# Mutations in a minibinder against a MerR family regulator

The target was a MerR family transcriptional regulator from Nitrospirota.

Target sequence: MNDDSKPSLEQVTAEIITFGRIRREEVCTRLGIGEDMLEVCLQWEIIQPPEPDPQGMMLFPEDALDRLSRGLRLHRDLGINWPGVSVALELLDRIEELEQQIHNLSNQ

Starting binder sequence: MELEKKLKELEKLEKKFKKLLEKAPDGDDIIKLIFNEKDLKEAKKLYDKKMGGKDVSGEDFAKSFFDEEKQEILIEIFRVRREIKELENQ

A model of the two together, with the target as the first chain:
């Protein structure tokens, strides 16, 4: 009765590590982009490549879709070149973090 | 007279530029970056790093953010701002 209803510790650990992670192919599918475009985004650090798991699979965090989507809009809709998109996203992240810190302090 | 005329010209150019950015969902955030001198200086430092450490001119850096249509408007904004500063120093 204990055989197939209880995953091993290794299986539970692997499920925790991969939970909420997205395969590269799924990132491309959900954003409607090709692998070449994802490589450009990695090259310009629009998104950081995740550390590969032991099997060598590249798994992205769930918030990678939002960041990639934002970078694609900056490039496509505003005409910003890829180095500029990379810089803009990095600075917007810093500004949003600081604004959140200020908001939290004002509510104390 | 001449100063007021240049100030009106600047206002029209900046409105035109902002209108192009507001069409995109993230345009307001980019407006904040471009019209804040501190953020623009930090952006330039990061851009130089990504370009292999080259010291890109401030105007060339600002133009890297945009396509040709927006670049042309931004160049005119910089020109008019210089002319306004020259008139204010008379």
């Amino acid at each position: 009765m204990n055989d197939d209803s209880k995953p091993s510790l290794e299986q539970v650990t692997a499920e925790i590590i991969t939970f909420g992670r997205i395969r590269r192919e799924e990132v491309c599918t959900r954003l409607g982009i090709g692998e070449d475009m994802l490589e450009v985004c990695l090259q310009w650090e629009i998104i950081q490549p995740p550390e590969p798991d032991p099997q060598g699979m590249m798994l992205f965090p769930e918030d990678a879709l939002d960041r990639l989507s934002r970078g694609l809009r900056l490039h496509r809709d505003l005409g910003i070149n890829w180095p500029g998109v990379s810089v803009a996203l990095e600075l917007l992240d810093r500004i949003e973090e600081l604004e959140q810190q200020i908001h939290n302090l004002s509510n104390q | 007279m001449e100063l007021e005329k240049k100030l009106k010209e600047l206002e029209k150019l900046e409105k035109k530029f902002k209108k192009l950015l507001e069409k995109a969902p993230d345009g307001d955030d980019i407006i904040k970056l471009i019209f804040n001198e501190k953020d623009l200086k930090e952006a330039k430092k990061l851009y130089d790093k990504k370009m292999g450490g080259k010291d890109v001119s401030g105007e060339d850096f600002a133009k890297s953010f945009f396509d040709e249509e927006k670049q042309e408007i931004l160049i005119e904004i910089f020109r008019v701002r210089r002319e306004i500063k020259e008139l204010e120093n008379q």

All structures and outcomes below were predicted by a model, not measured, and real binding may differ.

## Leucine 21 to arginine

This mutation was predicted to be damaging. Leu21, in the binder's first helix, had rested against target Leu78, and with arginine the model could not place the binder reliably. A charged group probably suited this nonpolar contact poorly.

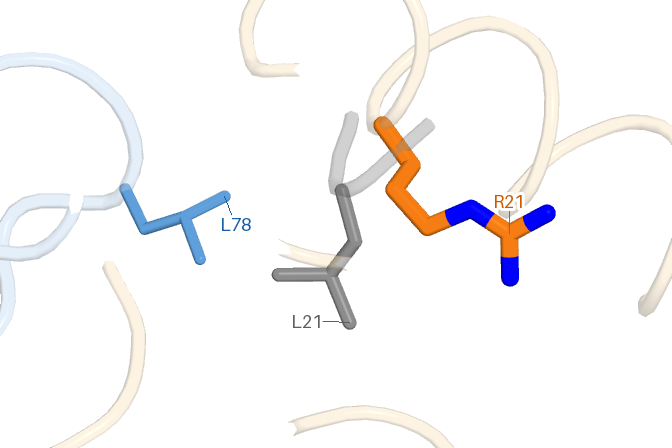
Leucine 21 to arginine beside target Leu78, with the old side chain gray, the new one orange and target residues blue. In every panel, a dashed line is a polar contact in that particular model; the text goes by what most predictions agree on, which may be fewer bonds.

## Leucine 21 to histidine, phenylalanine 65 to glycine, phenylalanine 66 to aspartate

The predicted effect was negative. Binder Leu21 had touched target Leu78, both phenylalanines had covered target Ile80, and Phe65 had also reached target Gly84. No dependable complex emerged, plausibly because so much hydrophobic surface was removed at once.

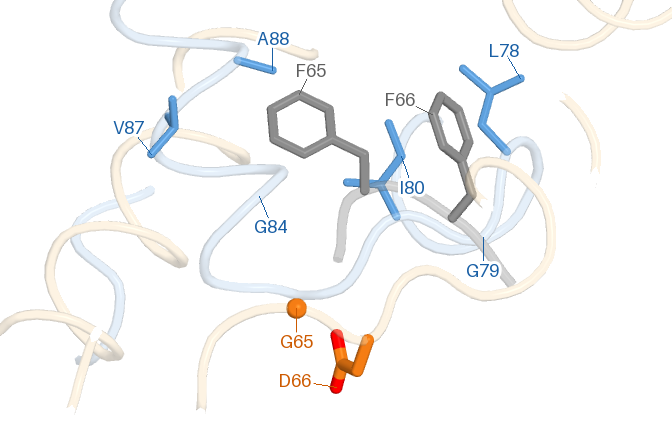
Phenylalanine 65 to glycine and phenylalanine 66 to aspartate, overlaid on the earlier pose near target Ile80 and Gly84.

## Leucine 33 to phenylalanine, phenylalanine 66 to tyrosine, lysine 70 to leucine

By the model, this design was less likely to bind. Binder Leu33 had fitted against target Ala88, Leu91 and Leu92, Phe66 had met target Ile80, and Lys70 had hydrogen-bonded to the target's Leu78 backbone. Crowding or loss of that bond could have contributed, but the new arrangement was too uncertain to tell.

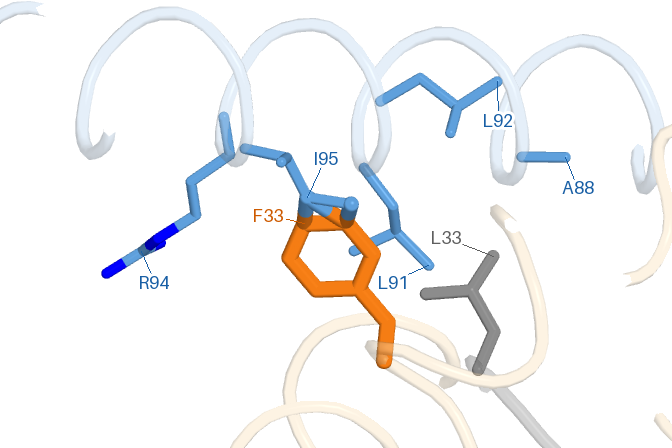
Leucine 33 to phenylalanine among target Ala88, Leu91 and Leu92.

## Aspartate 39 to asparagine

The mutation was predicted to be advantageous, and this design became the current lead. Either side chain, in the third helix, only grazed target Leu91 and Ile95. Elsewhere, binder Lys32 gained a salt bridge to target Glu99. A neutral amide may have been easier to accommodate than a charge beside nonpolar residues.

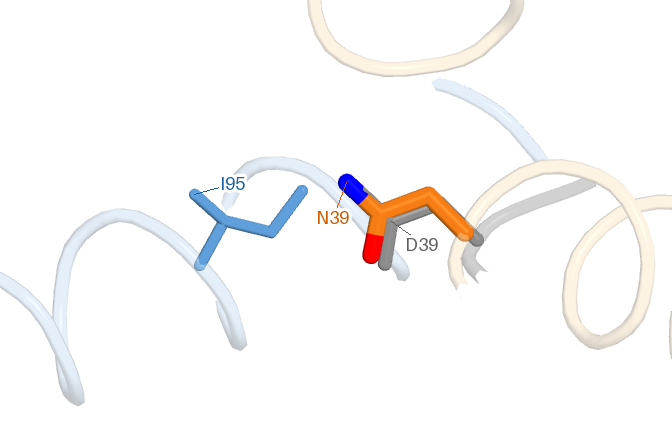
Aspartate 39 to asparagine near target Ile95.

## Leucine 33 to isoleucine, valine 56 to isoleucine, lysine 70 to asparagine

Together these had a positive predicted effect, and all were carried forward. In the second helix, binder Ile33 kept target Ala88 and Leu91 but no longer met Leu92. Loop position 56 made no lasting contact, and position 70 skimmed target Leu78 before and after. Binder Asp26 newly leaned on target Arg73, but the contacts did not clearly explain the gain.

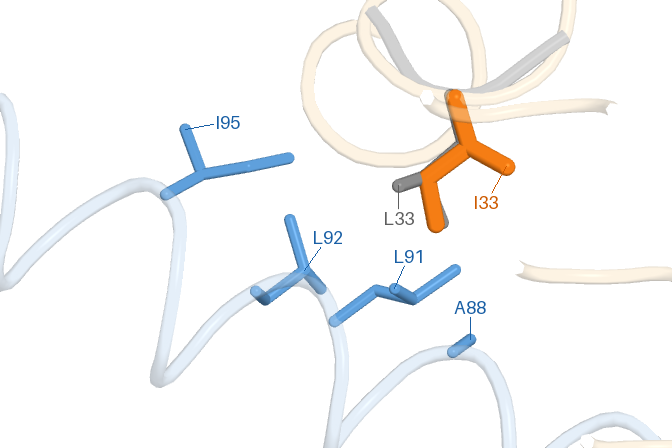
Leucine 33 to isoleucine with target Ala88, Leu91 and Leu92.

## Leucine 21 to phenylalanine, aspartate 29 to glutamate, leucine 46 to lysine, serine 64 to alanine

This combination was predicted to be severely damaging. Binder Phe21 met target Leu78 more fully, Lys46 and Lys50 gained salt bridges to target Glu90, and Ala64 retained a backbone bond to target Asn81. Glu29, like the aspartate, paired with target Arg70 while lying near the like-charged Glu96. Binder Asp67 lost its backbone bond to target Gly79, and Asp26 its packing on target Arg73, losses that may have outweighed the gains.

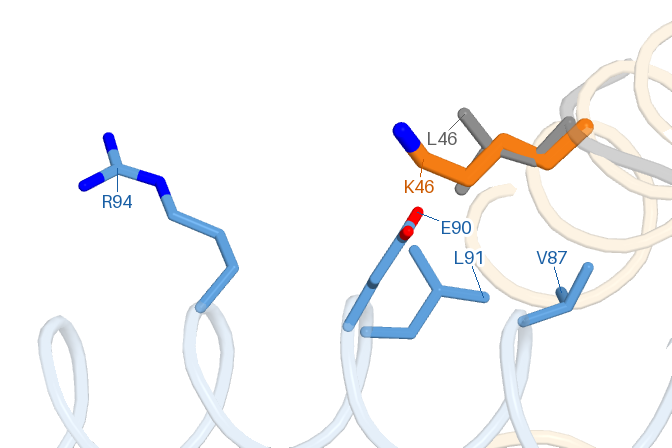
Leucine 46 to lysine near target Val87, Glu90 and Leu91.

## Lysine 50 to phenylalanine

The model judged binding less likely. Lys50, in the third helix, had formed a salt bridge with target Glu45 and a hydrogen bond with target Ser86. Phenylalanine lay against target Trp44 and Glu45 but could make neither bond, suggesting that this site favored polar partners.

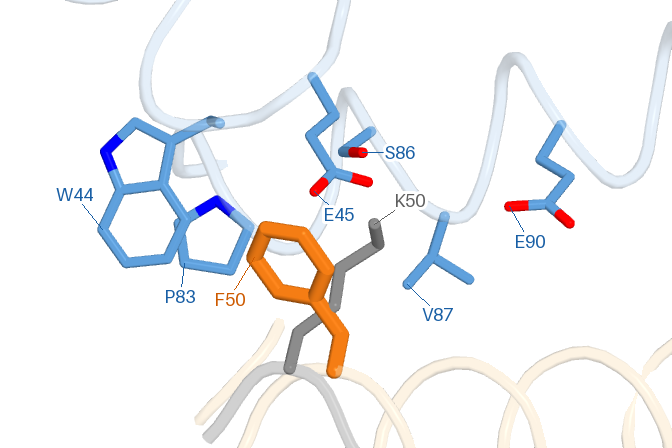
Lysine 50 to phenylalanine near target Trp44, Glu45 and Ser86.

## Leucine 21 to phenylalanine, aspartate 29 to isoleucine, leucine 46 to lysine, serine 64 to alanine

Against the current lead, the predicted effect was negative. Binder Ile29 touched target Arg70, Ala88 and Leu92, while Asp26 took over the bridge to Arg70. Binder Lys46 again paired with target Glu90, and Glu42 lost its bridge to target Arg94. Only position 29 distinguished this design from the earlier glutamate version, so isoleucine was the less harmful choice here, perhaps because it put no charge near target Glu96.

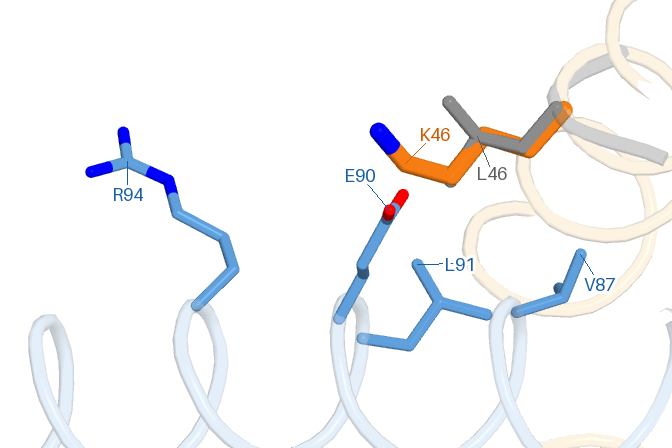
Leucine 46 to lysine with target Glu90, Leu91 and Arg94.

## Asparagine 70 to aspartate

An acid at this fifth-helix position was predicted to be damaging. Both residues only brushed target Leu78, and binder Lys50 gained a bridge to target Glu90, so the contacts offered little explanation. A negative charge may have been unwelcome near the backbone carbonyl of Leu78.

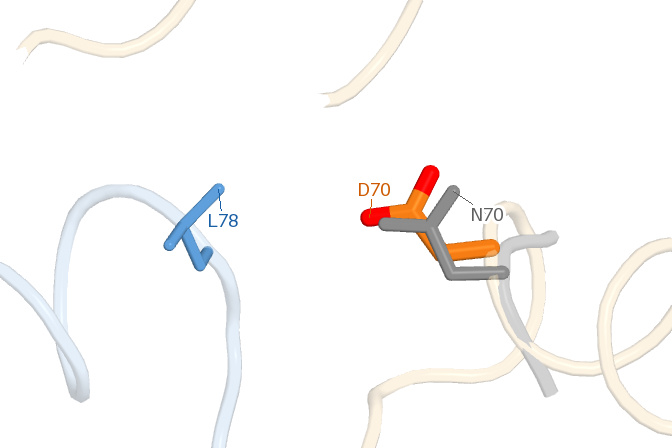
Asparagine 70 to aspartate beside target Leu78.

## Glutamate 42 to arginine

Reversing this charge made binding less likely, by the model. Arginine, in the third helix, preserved the contact with target Leu91 but gave up the salt bridge to target Arg94. Placing a positive charge near that arginine was a plausible cost.

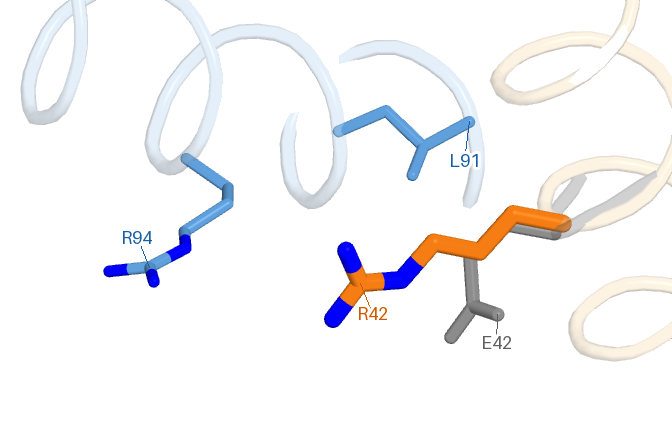
Glutamate 42 to arginine near target Leu91 and Arg94.

## Glutamate 42 to asparagine, leucine 46 to phenylalanine, tyrosine 47 to isoleucine, lysine 50 to histidine

The predicted effect was strongly negative. This face of the third helix had covered target Pro83, Val87 and Leu91, with salt bridges to target Arg94 and Glu45. The altered binder found no convincing placement, and no single mutation could be blamed.

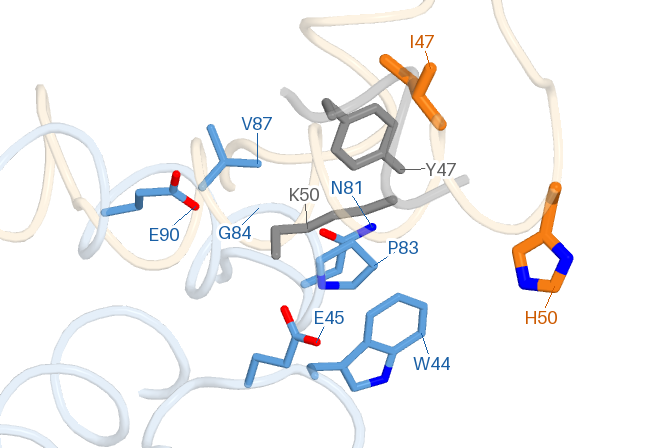
Tyrosine 47 to isoleucine and lysine 50 to histidine, overlaid on the earlier pose near target Glu45, Pro83 and Val87.

## Aspartate 26 to serine, serine 64 to histidine, aspartate 67 to glutamate

By the model, this design was far less likely to bind. Binder Ser26 touched target Leu74 in place of the aspartate's salt bridge to Arg73, and binder Lys32 lost its bridge to target Glu99. Positions 64 and 67 kept their backbone bonds to target Asn81 and Gly79, leaving the lost charge pairs as a possible cause.

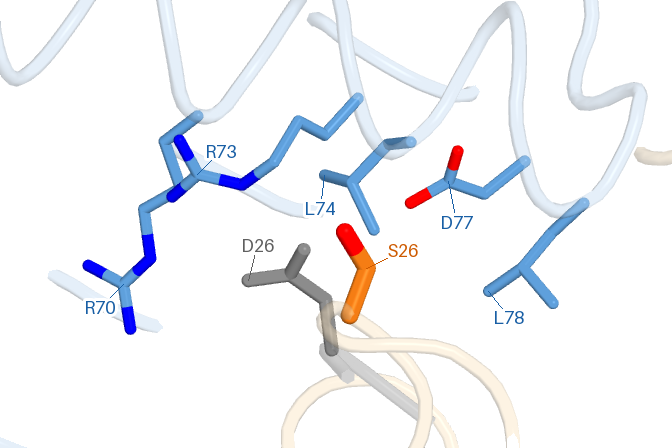
Aspartate 26 to serine near target Arg70, Arg73 and Leu74.

## Glutamate 42 to valine, leucine 46 to tryptophan, tyrosine 47 to aspartate, lysine 50 to serine

These mutations were predicted to be highly damaging. Binder Val42 and Trp46 maintained the old packing, but the bridge to target Arg94 disappeared. Asp47 scarcely reached target Val87, whereas tyrosine had covered it along with Pro83 and Gly84. Binder Ser50 had no stable partner, and Met51 left target Pro83. The shorter side chains apparently surrendered too much of the interface.

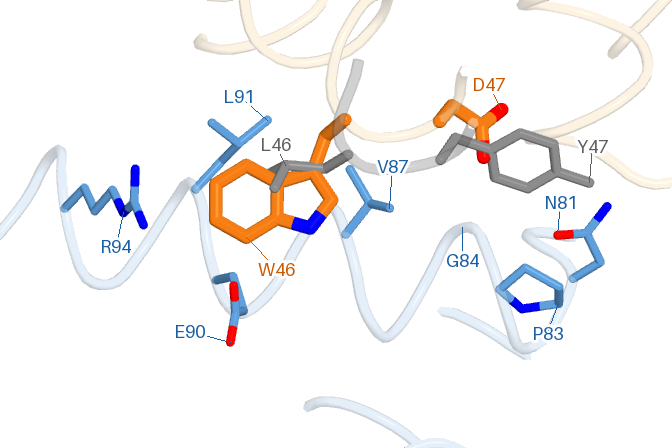
Leucine 46 to tryptophan and tyrosine 47 to aspartate near target Pro83, Val87 and Leu91.

## Isoleucine 31 to alanine, leucine 46 to lysine, glutamate 68 to aspartate, asparagine 70 to lysine

The predicted effect was positive, and this design became the current lead. Binder Lys46 kept leucine's contacts with target Val87 and Leu91 and joined Lys50 in pairing with target Glu90, although Glu42 lost its bridge to target Arg94. The restored Lys70 lay against target Leu78 and hydrogen-bonded to its backbone. Binder Asp68 grazed that leucine, and position 31 remained without a partner. The lysines offered a plausible explanation, but neither was tested alone, and Lys46 had also appeared in two rejected designs.

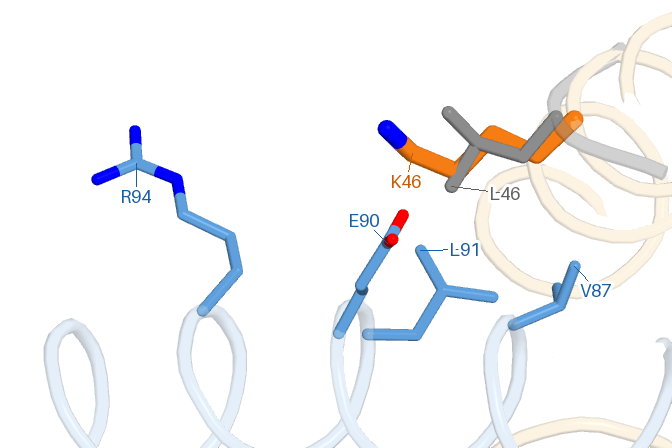
Leucine 46 to lysine alongside target Val87, Glu90 and Leu91.

## Leucine 21 to methionine

This mutation was predicted to be very damaging. Methionine made fuller contact with target Leu78, but the second helix's contacts rearranged: binder Asp26 switched from target Arg73 to Arg70, and binder Asp29 lost its bridge to Arg70. Closer local packing may have come at the expense of these charge pairs.

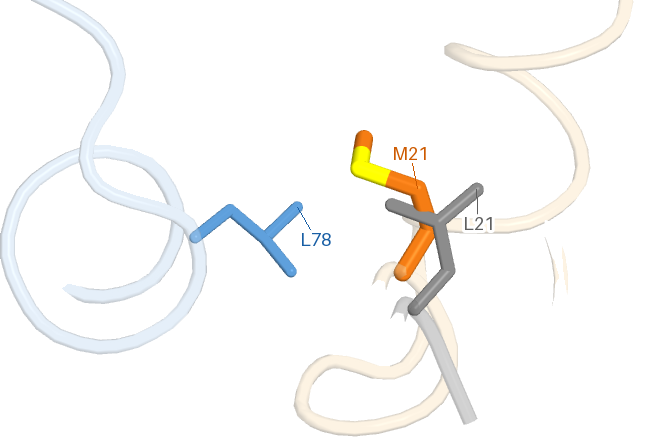
Leucine 21 to methionine beside target Leu78.

## Aspartate 67 to proline

Proline was predicted to be tolerated, with no clear change, and was not adopted. It still touched target Gly79 from the loop but, lacking an amide hydrogen, lost the backbone bond. Bonds from binder Phe65 to target Asn81 and from Lys70 to target Leu78 also disappeared. The contacts did not explain why this cost so little.

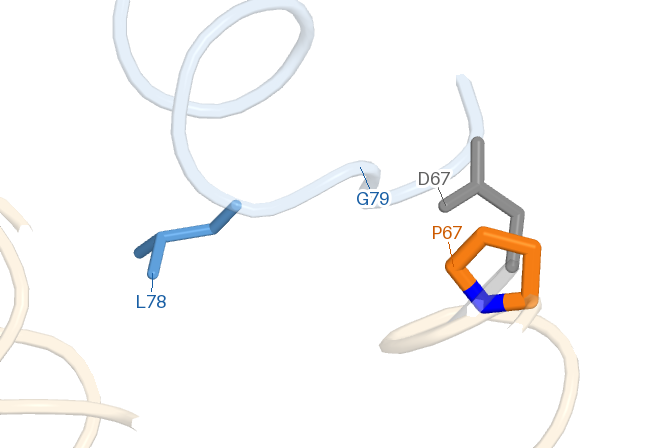
Aspartate 67 to proline near target Leu78 and Gly79.

## The final design and the target's preferences

The best design carried isoleucine 31 to alanine, leucine 33 to isoleucine, aspartate 39 to asparagine, leucine 46 to lysine, valine 56 to isoleucine and glutamate 68 to aspartate, with position 70 back at lysine. By the model, it was far more likely to bind than the starting binder.

Final sequence: MELEKKLKELEKLEKKFKKLLEKAPDGDDIAKIIFNEKNLKEAKKKYDKKMGGKDISGEDFAKSFFDDEKQEILIEIFRVRREIKELENQ

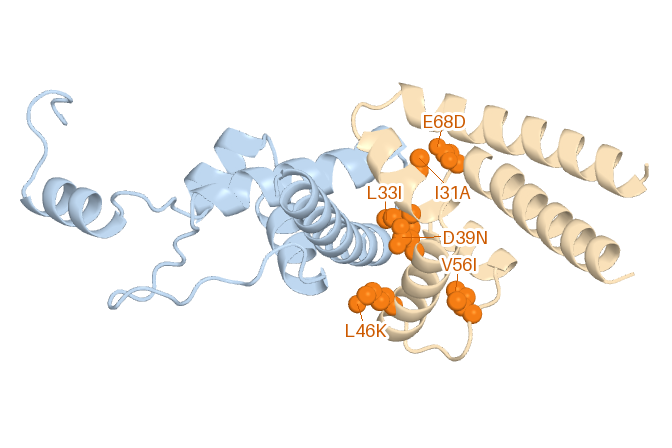
The final complex, with the target pale blue, the binder pale orange and side chains that differ from the start as orange spheres.

The predictions favored a nonpolar center. Binder Ile30, Phe65 and Phe66 covered the target patch around Leu78 and Ile80, while Ile33, Tyr47 and Met51 covered the target helix from Pro83 to Leu92. Neutral asparagine was preferred to aspartate at position 39, the only gain traced to a single mutation.

Around that center, the model favored complementary charges: binder aspartates 26 and 29 for target Arg73 and Arg70, and binder lysines 32, 46 and 50 for target Glu99, Glu90 and Glu45. It disfavored replacing binder Leu21, placing arginine at 42, phenylalanine at 50 or aspartate at 70, and rebuilding the third helix's contact face wholesale.